Client: The target is a bacterial DUF2283 domain-containing protein: MKVVKMFYDQEGDILEVRFAAGKEGKRTGIGLNEDVTLFCDCDYSEIQGLTILAYSKLVALPPQSLSELEEAPCEVKEKVRKLLQGERLQPFLSLENDGLRLHDVRVTQLASA
My starting minibinder, 69 residues long, is: MKVTVTTEEAIKDMAVIVARQFEKRYPEEYSPDTYERIYKNLEAMFKKVITIEVEYLENGGMDIELRYN

The predicted pose of the binder on its target:
């Protein structure tokens, strides 16, 4: 049984998502772009949460660039790419991969299967 | 205190408050299909959920607990 806690702050237009207990200890934030931040353990191995600013607009928009992640060290980018491909994030973010770069982050998900 | 809701109730309630905030913040971008687009995107979020518990916040928002298989 997996538990996910979500909090939508309407006044702030912010979605916050937290996944059930992972590694204990300090967590780190990873900016994908100026509106989307992931949270994970300091080794970038397990996703702990995410925050989406301007959620109402992003949920209705086409895929967004990963402008801040592209500036991270290559080691960090590879680990974050694995987190983005994990099942925990799939209901919230769809990753579009065009080869060597993570160009798109989609808040939306697949049409009905 | 959270209450248990159906998937359809959770999606509809969240889509309403998100669409209202979209219209408030971005009125020139709000179109006749904006609500439907938000609704469809939220459907993906709640897909395959076993239970949904919601607390509706006084300042306009939702605190949601999702349980997956």
């Amino acid at each position: 049984m997996k538990v996910v806690k979500m909090f939508y702050d309407q006044e702030g237009d912010i979605l916050e998502v937290r996944f059930a207990a992972g590694k204990e200890g300090k967590r780190t934030g990873i900016g994908l772009n100026e509106d989307v931040t992931l949270f994970c353990d300091c080794d970038y191995s397990e996703i702990q949460g995410l925050t989406i600013l301007a959620y109402s607009k992003l949920v209705a928009l086409p895929p967004q660039s990963l402008s801040e992640l592209e500036e991270a060290p290559c080691e960090v980018k590879e680990k974050v790419r694995k987190l983005l491909q994990g099942e925990r994030l799939q209901p919230f973010l769809s990753l579009e991969n065009d080869g060597l770069r993570l160009h798109d982050v989609r808040v939306t998900q697949l049409a009905s299967a | 205190m959270k209450v248990t809701v159906t998937t359809e109730e959770a999606i509809k309630d969240m889509a309403v408050i998100v669409a209202r905030q979209f219209e408030k913040r971005y009125p020139e971008e709000y179109s006749p299909d904006t609500y439907e687009r938000i609704y469809k995107n939220l459907e993906a979020m709640f897909k395959k959920v076993i239970t949904i518990e919601v607390e509706y916040l006084e300042n306009g928002g939702m605190d949601i607990e999702l349980r997956y298989n």
Where do they meet?

Consultant: The binder's second strand pairs with the target's strand from K2 to Y8. Its helices cover target M6 and Y8, the Q10 to D13 turn, and the helix from Y55 to A60. All structures and binding effects here come from computation, not experiment. I label target residues as such; the rest are the binder's. The best design so far is the incumbent.

Client: Which is predicted to bind more tightly, F46L/I50L/D63T or the starting design?

Consultant: The starting design, by far. The candidate has no reliable placement on the target. In the starting design, F46 in the second helix rests on target M6, D63 grazes the target's strand, and I50 has no lasting contact. Losing the aromatic ring may matter, but three mutations share the blame.

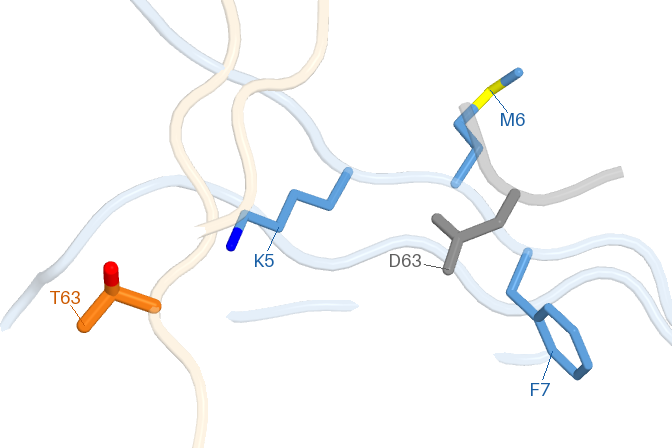
D63T overlaid on the earlier pose near target K5, M6 and F7, with the old side chain gray, the new orange and the target blue. Here and below, any dashes link polar atoms that lie close in one sampled model; the text follows the consensus of the predictions, so the two can differ.

Client: True or false: V18I/L42I/N69A would outperform the incumbent.

Consultant: False, they are predicted to tie. In the first helix, I18 keeps valine's contacts with target Y8, Y55 and S56, suggesting room for an extra carbon. I42 sits closer against target Y55, and position 69 stays marginal, while M14 loses target Y8. The starting design stays.

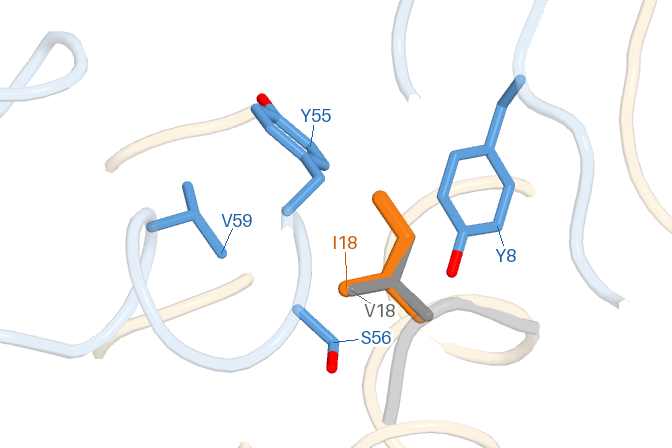
V18I beside target Y8, Y55, S56 and V59.

Client: Does Q21K/L42V/M62T leave binding intact?

Consultant: No, it impairs predicted binding. K21 keeps glutamine's hydrogen bond to the target Q10 backbone and adds one to target E11. T62 preserves strand pairing, and V42 still only brushes target Y55. However, M14, I17 and R25 lose contacts, which may outweigh the gain.

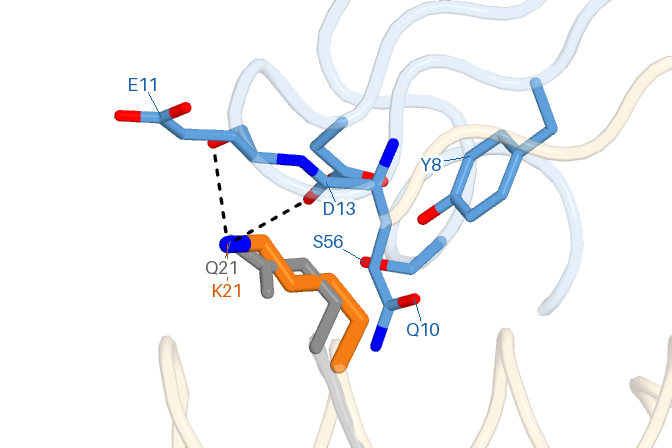
Q21K among target Y8, Q10, E11, D13 and S56.

Client: Does F22L/E29Y/G61S weaken binding?

Consultant: No, it strengthens predicted binding, and this candidate becomes the incumbent. L22 keeps target S56 and A60 but releases target K57. In the following loop, Y29 trades a salt bridge with target K57 for packing against that lysine and target L61. Where glycine hardly reached the target, S61 touches target F7 and hydrogen-bonds to the backbone of target Y8 and Q10. Both the ring and the small hydroxyl plausibly help, though neither is tested alone.

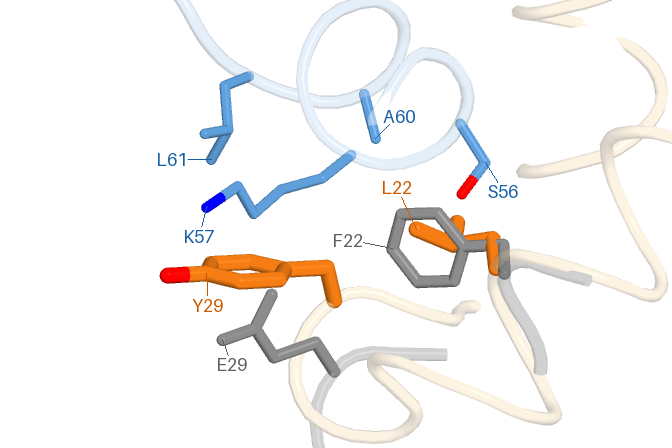
F22L and E29Y beside target S56, K57, A60 and L61.

Client: Does V18F/R37M/L42I hurt binding?

Consultant: Yes, the prediction is that it hurts. F18 keeps target Y8 and Y55 but loses target S56, and nearby M14 loses target M6, Y8 and Y55, so the ring may crowd the patch. M37 also gives up arginine's hydrogen bond to the target A60 backbone, and I42 makes no steady contact.

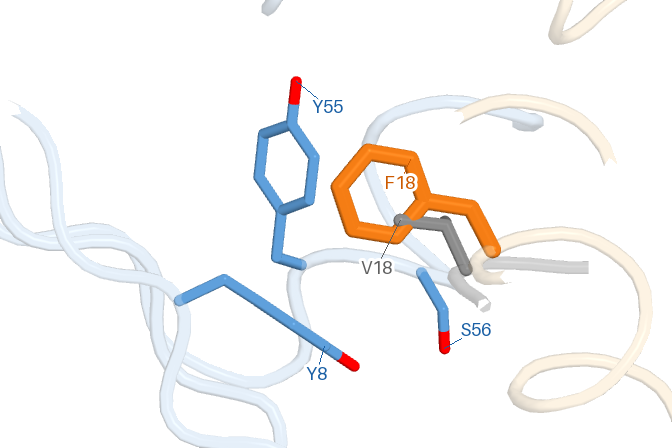
V18F against target Y8, Y55 and S56.

Client: Which binds more tightly, L22K/S61E/E65D or the incumbent?

Consultant: The incumbent, by a wide predicted margin; the candidate's position is unresolved. K22 puts a charge where leucine meets target S56 and A60, while E61 replaces the small serine near acidic target D9 and E11. Either could be costly. D65 shortens a strand residue lying against target V3 and K5.

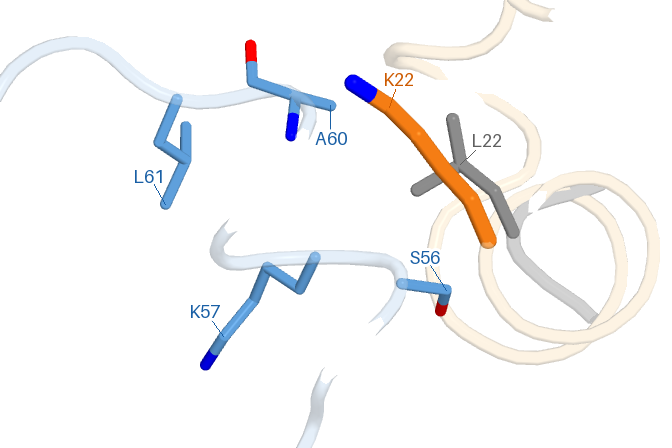
L22K overlaid on the earlier pose near target S56, K57, A60 and L61.

Client: True or false: M45Y/F46Y/L57F would outperform the incumbent.

Consultant: False, it is predicted to underperform badly, with no dependable docking. M45 and F46 cover target M6, M45 also meets target F92, and L57 in the first strand touches target F7. Added bulk and hydroxyls may fit these nonpolar contacts poorly.

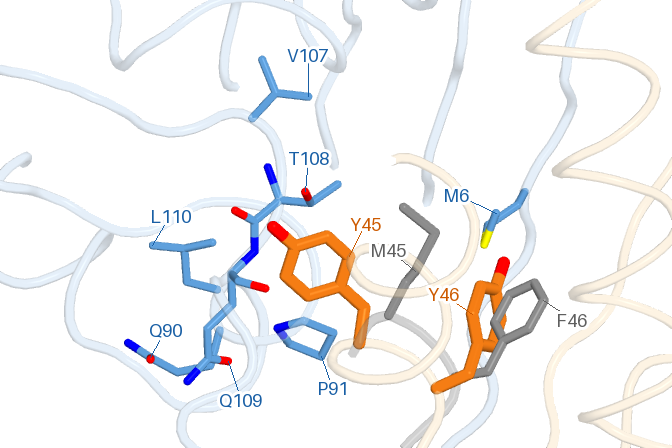
M45Y and F46Y overlaid on the earlier pose near target M6, Q90, P91 and V107 to L110.

Client: Does I38F/F46Y/S61K leave binding intact?

Consultant: No, predicted binding falls sharply, and the complex is uncertain. F38 enlarges the second helix's contact with target V59, Y46 again brings a hydroxyl toward target M6, and K61 removes serine's hydroxyl. With both charges tried at 61, size may matter more than sign, although other mutations accompany each.

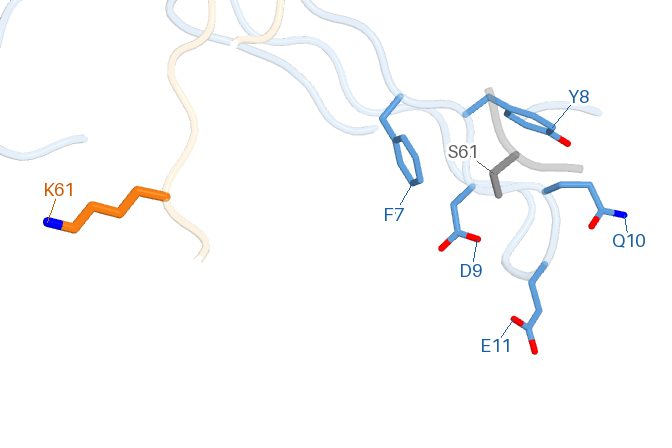
S61K overlaid on the earlier pose along target F7 to E11.

Client: Does Y26I/S61R/L66F weaken binding?

Consultant: Yes, severely in the prediction, which yields no trustworthy arrangement. I26 removes the loop's ring from target K57, and R61 is another long replacement for serine. L66 pairs with target V4 and touches target M6, where phenylalanine may be too bulky.

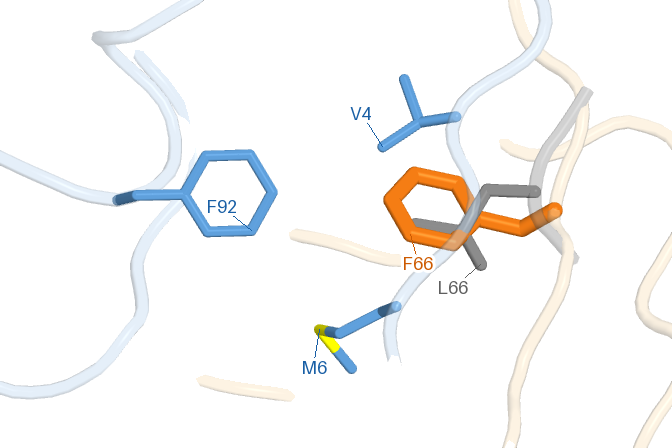
L66F near target V4, M6 and F92.

Client: Does N41H/S61N/D63T hurt binding?

Consultant: Yes, predicted binding drops. H41 keeps target V59 and adds a hydrogen bond to target Y55. But N61 loses serine's bond to the target Y8 backbone, and both T63 and L57 withdraw from target F7. I suspect the looser strand contacts outweigh the new bond.

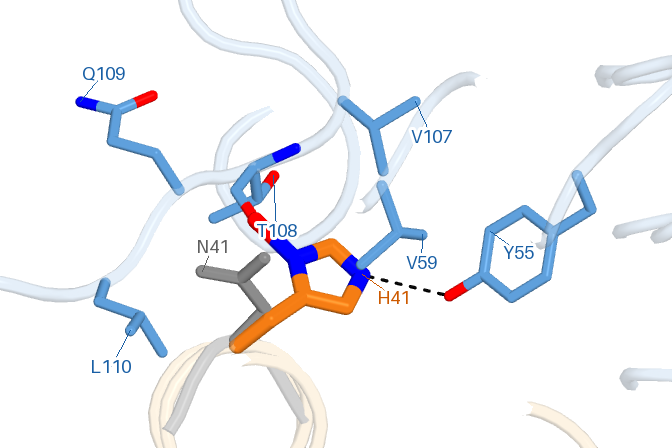
N41H near target Y55, V59 and V107 to L110.

Client: Which binds more tightly, Y26F/E65D/R67Y or the incumbent?

Consultant: The candidate is predicted to, so it becomes the incumbent. F26 keeps target K57 and adds target A54, a small nonpolar neighbor suited to a ring without a hydroxyl. D65 forms a salt bridge with target K5, which glutamate merely lay against. Y67 retains arginine's contacts with target M1 and V3. The group wins despite K2 approaching the like charge of target K5, but individual credit is unclear.

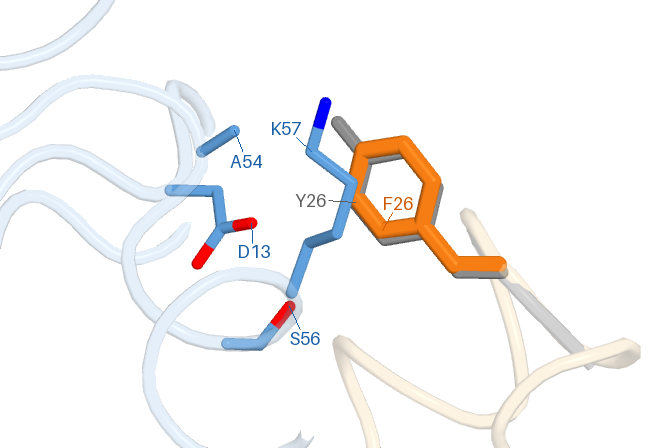
Y26F beside target D13, A54, S56 and K57.

Client: True or false: R25K/F46I/I64P would outperform the incumbent.

Consultant: False, it is predicted to be much weaker, with no settled binding mode. I64 pairs with the target M6 backbone, and proline lacks the amide hydrogen that pairing uses, making it a strong suspect. I46 also removes a ring from target M6, and K25 may not reproduce arginine's bond to the target E11 backbone.

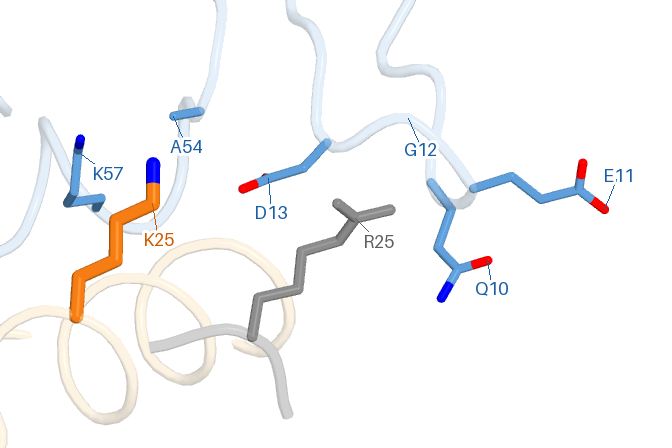
R25K overlaid on the earlier pose near target Q10 to D13, A54 and K57.

Client: Does N41L/D65E/L66K leave binding intact?

Consultant: No, predicted binding suffers heavily, and the candidate cannot be placed reliably. In this incumbent, N41 hydrogen-bonds to the target D104 backbone, which leucine's side chain cannot do. K66 brings charge against nonpolar target M6. E65 may forfeit the salt bridge, but earlier designs tolerate it, so the others look more suspect.

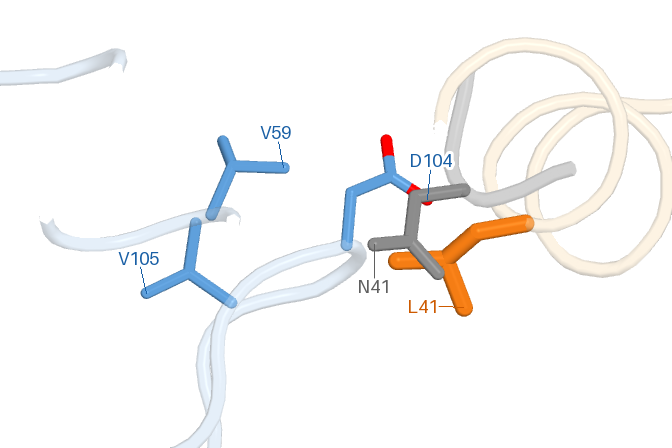
N41L overlaid on the earlier pose near target V59, D104 and V105.

Client: Does L42F/M45F/Y68F weaken binding?

Consultant: Yes, the predicted loss is large. F42 leans on target Y55 more than leucine does, F45 keeps target M6 and F92 while swapping target H103 for P91, and F68 preserves strand pairing. F46 loses target M6, perhaps through crowding, but the contacts do not fully explain such a drop.

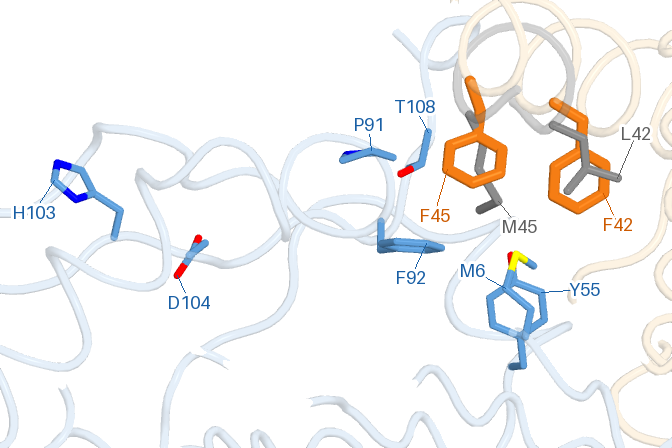
M45F and L42F among target M6, Y55, P91, F92, H103, D104 and T108.

Client: Does V18A/Q21E/D63E hurt binding?

Consultant: Yes, it is predicted to hurt badly. A18 keeps target S56 but loses target Y8 and Y55, probably leaving a gap, and M14, I17 and L22 lose contacts too. E21 hydrogen-bonds to target Q10 but brings negative charge near target D13. E63 still touches target F7.

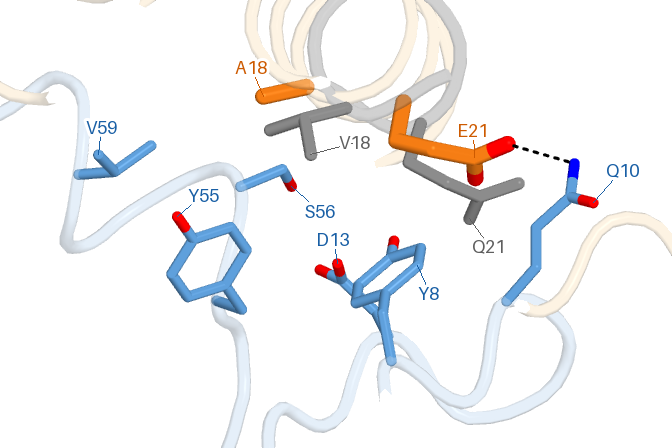
Q21E and V18A near target Y8, Q10, D13, Y55, S56 and V59.

Client: Which binds more tightly, Y29E/M45F/G60E or the incumbent?

Consultant: The incumbent is predicted to, by far, and the candidate's docking is doubtful. E29 removes the ring from target K57 and L61, though the starting design tolerates glutamate there. F45 again stiffens the side chain facing target M6 and F92, and E60 replaces a flexible glycine beside target Q10.

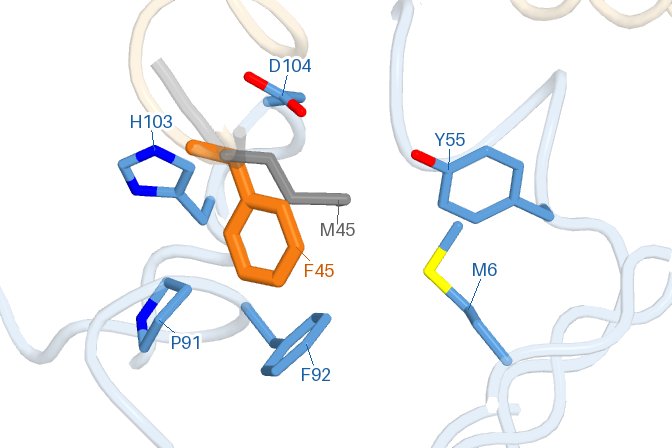
M45F overlaid on the earlier pose near target M6, Y55, P91, F92, H103 and D104.

Client: True or false: L42K/M45W/N59R would outperform the incumbent.

Consultant: False, it falls far behind in the prediction, without a credible complex. K42 puts charge at a nonpolar position near target Y55, and R59 lengthens a loop residue touching target E11. W45 is another ring replacing methionine, whose flexibility may be what suits target M6, F92 and H103.

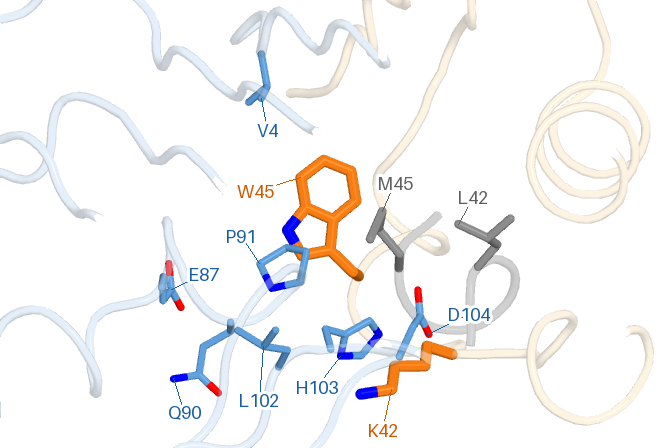
M45W and L42K overlaid on the earlier pose near target V4, E87, Q90, P91 and L102 to D104.

Client: Does F26L/I38H/N69H leave binding intact?

Consultant: No, predicted binding is greatly impaired, and no clear geometry emerges. L26 takes the ring away from target A54 and K57, and H38 puts a polar group against target V59. N69 only skims target K2, so its replacement seems less likely to matter.

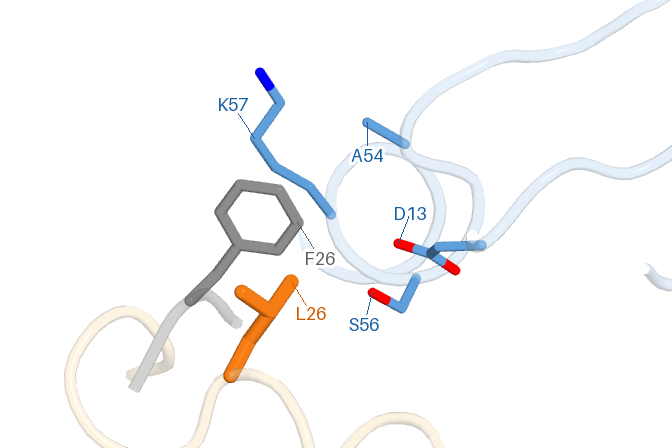
F26L overlaid on the earlier pose near target D13, A54, S56 and K57.

Client: Which design comes out best?

Consultant: The one combining F22L/E29Y/G61S with Y26F/E65D/R67Y. It is predicted to bind better than the start, with a confidently modelled interface. Its sequence is: MKVTVTTEEAIKDMAVIVARQLEKRFPEYYSPDTYERIYKNLEAMFKKVITIEVEYLENGSMDIDLYYN

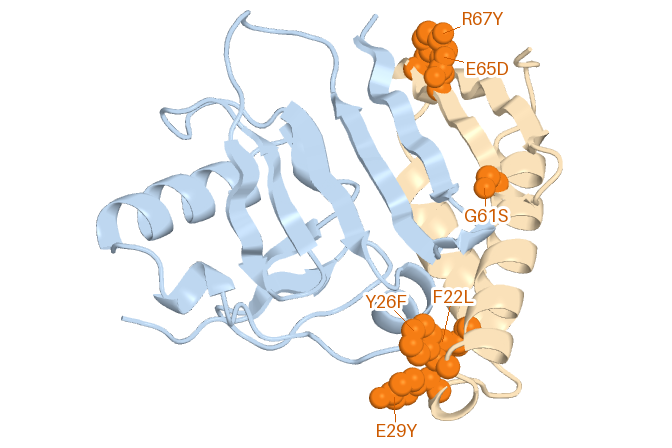
The whole final complex, with the target pale blue, the binder pale orange and side chains that differ from the start as orange spheres.

Client: What does this target want from a binder?

Consultant: The predictions favor unbroken strand pairing through 62, 64, 66 and 68, with small, hydrogen-bonding serine at 61 and aspartate at 65 facing target K5. They favor nonpolar cover for target M6 from M14, M45, F46, I64 and L66, valine or isoleucine at 18 against target Y8 and Y55, and isoleucine at 38 against target V59. Leucine at 22 and rings at 26 and 29 suit the target's A54 to L61 stretch, while R25 and N41 supply hydrogen bonds to its backbone.

They disfavor proline in the pairing strand, larger residues at 61, rings at 45, replacing F46, alanine or phenylalanine at 18, and lysine at 22, 42 or 66. Because every candidate carries several mutations, each preference remains an inference.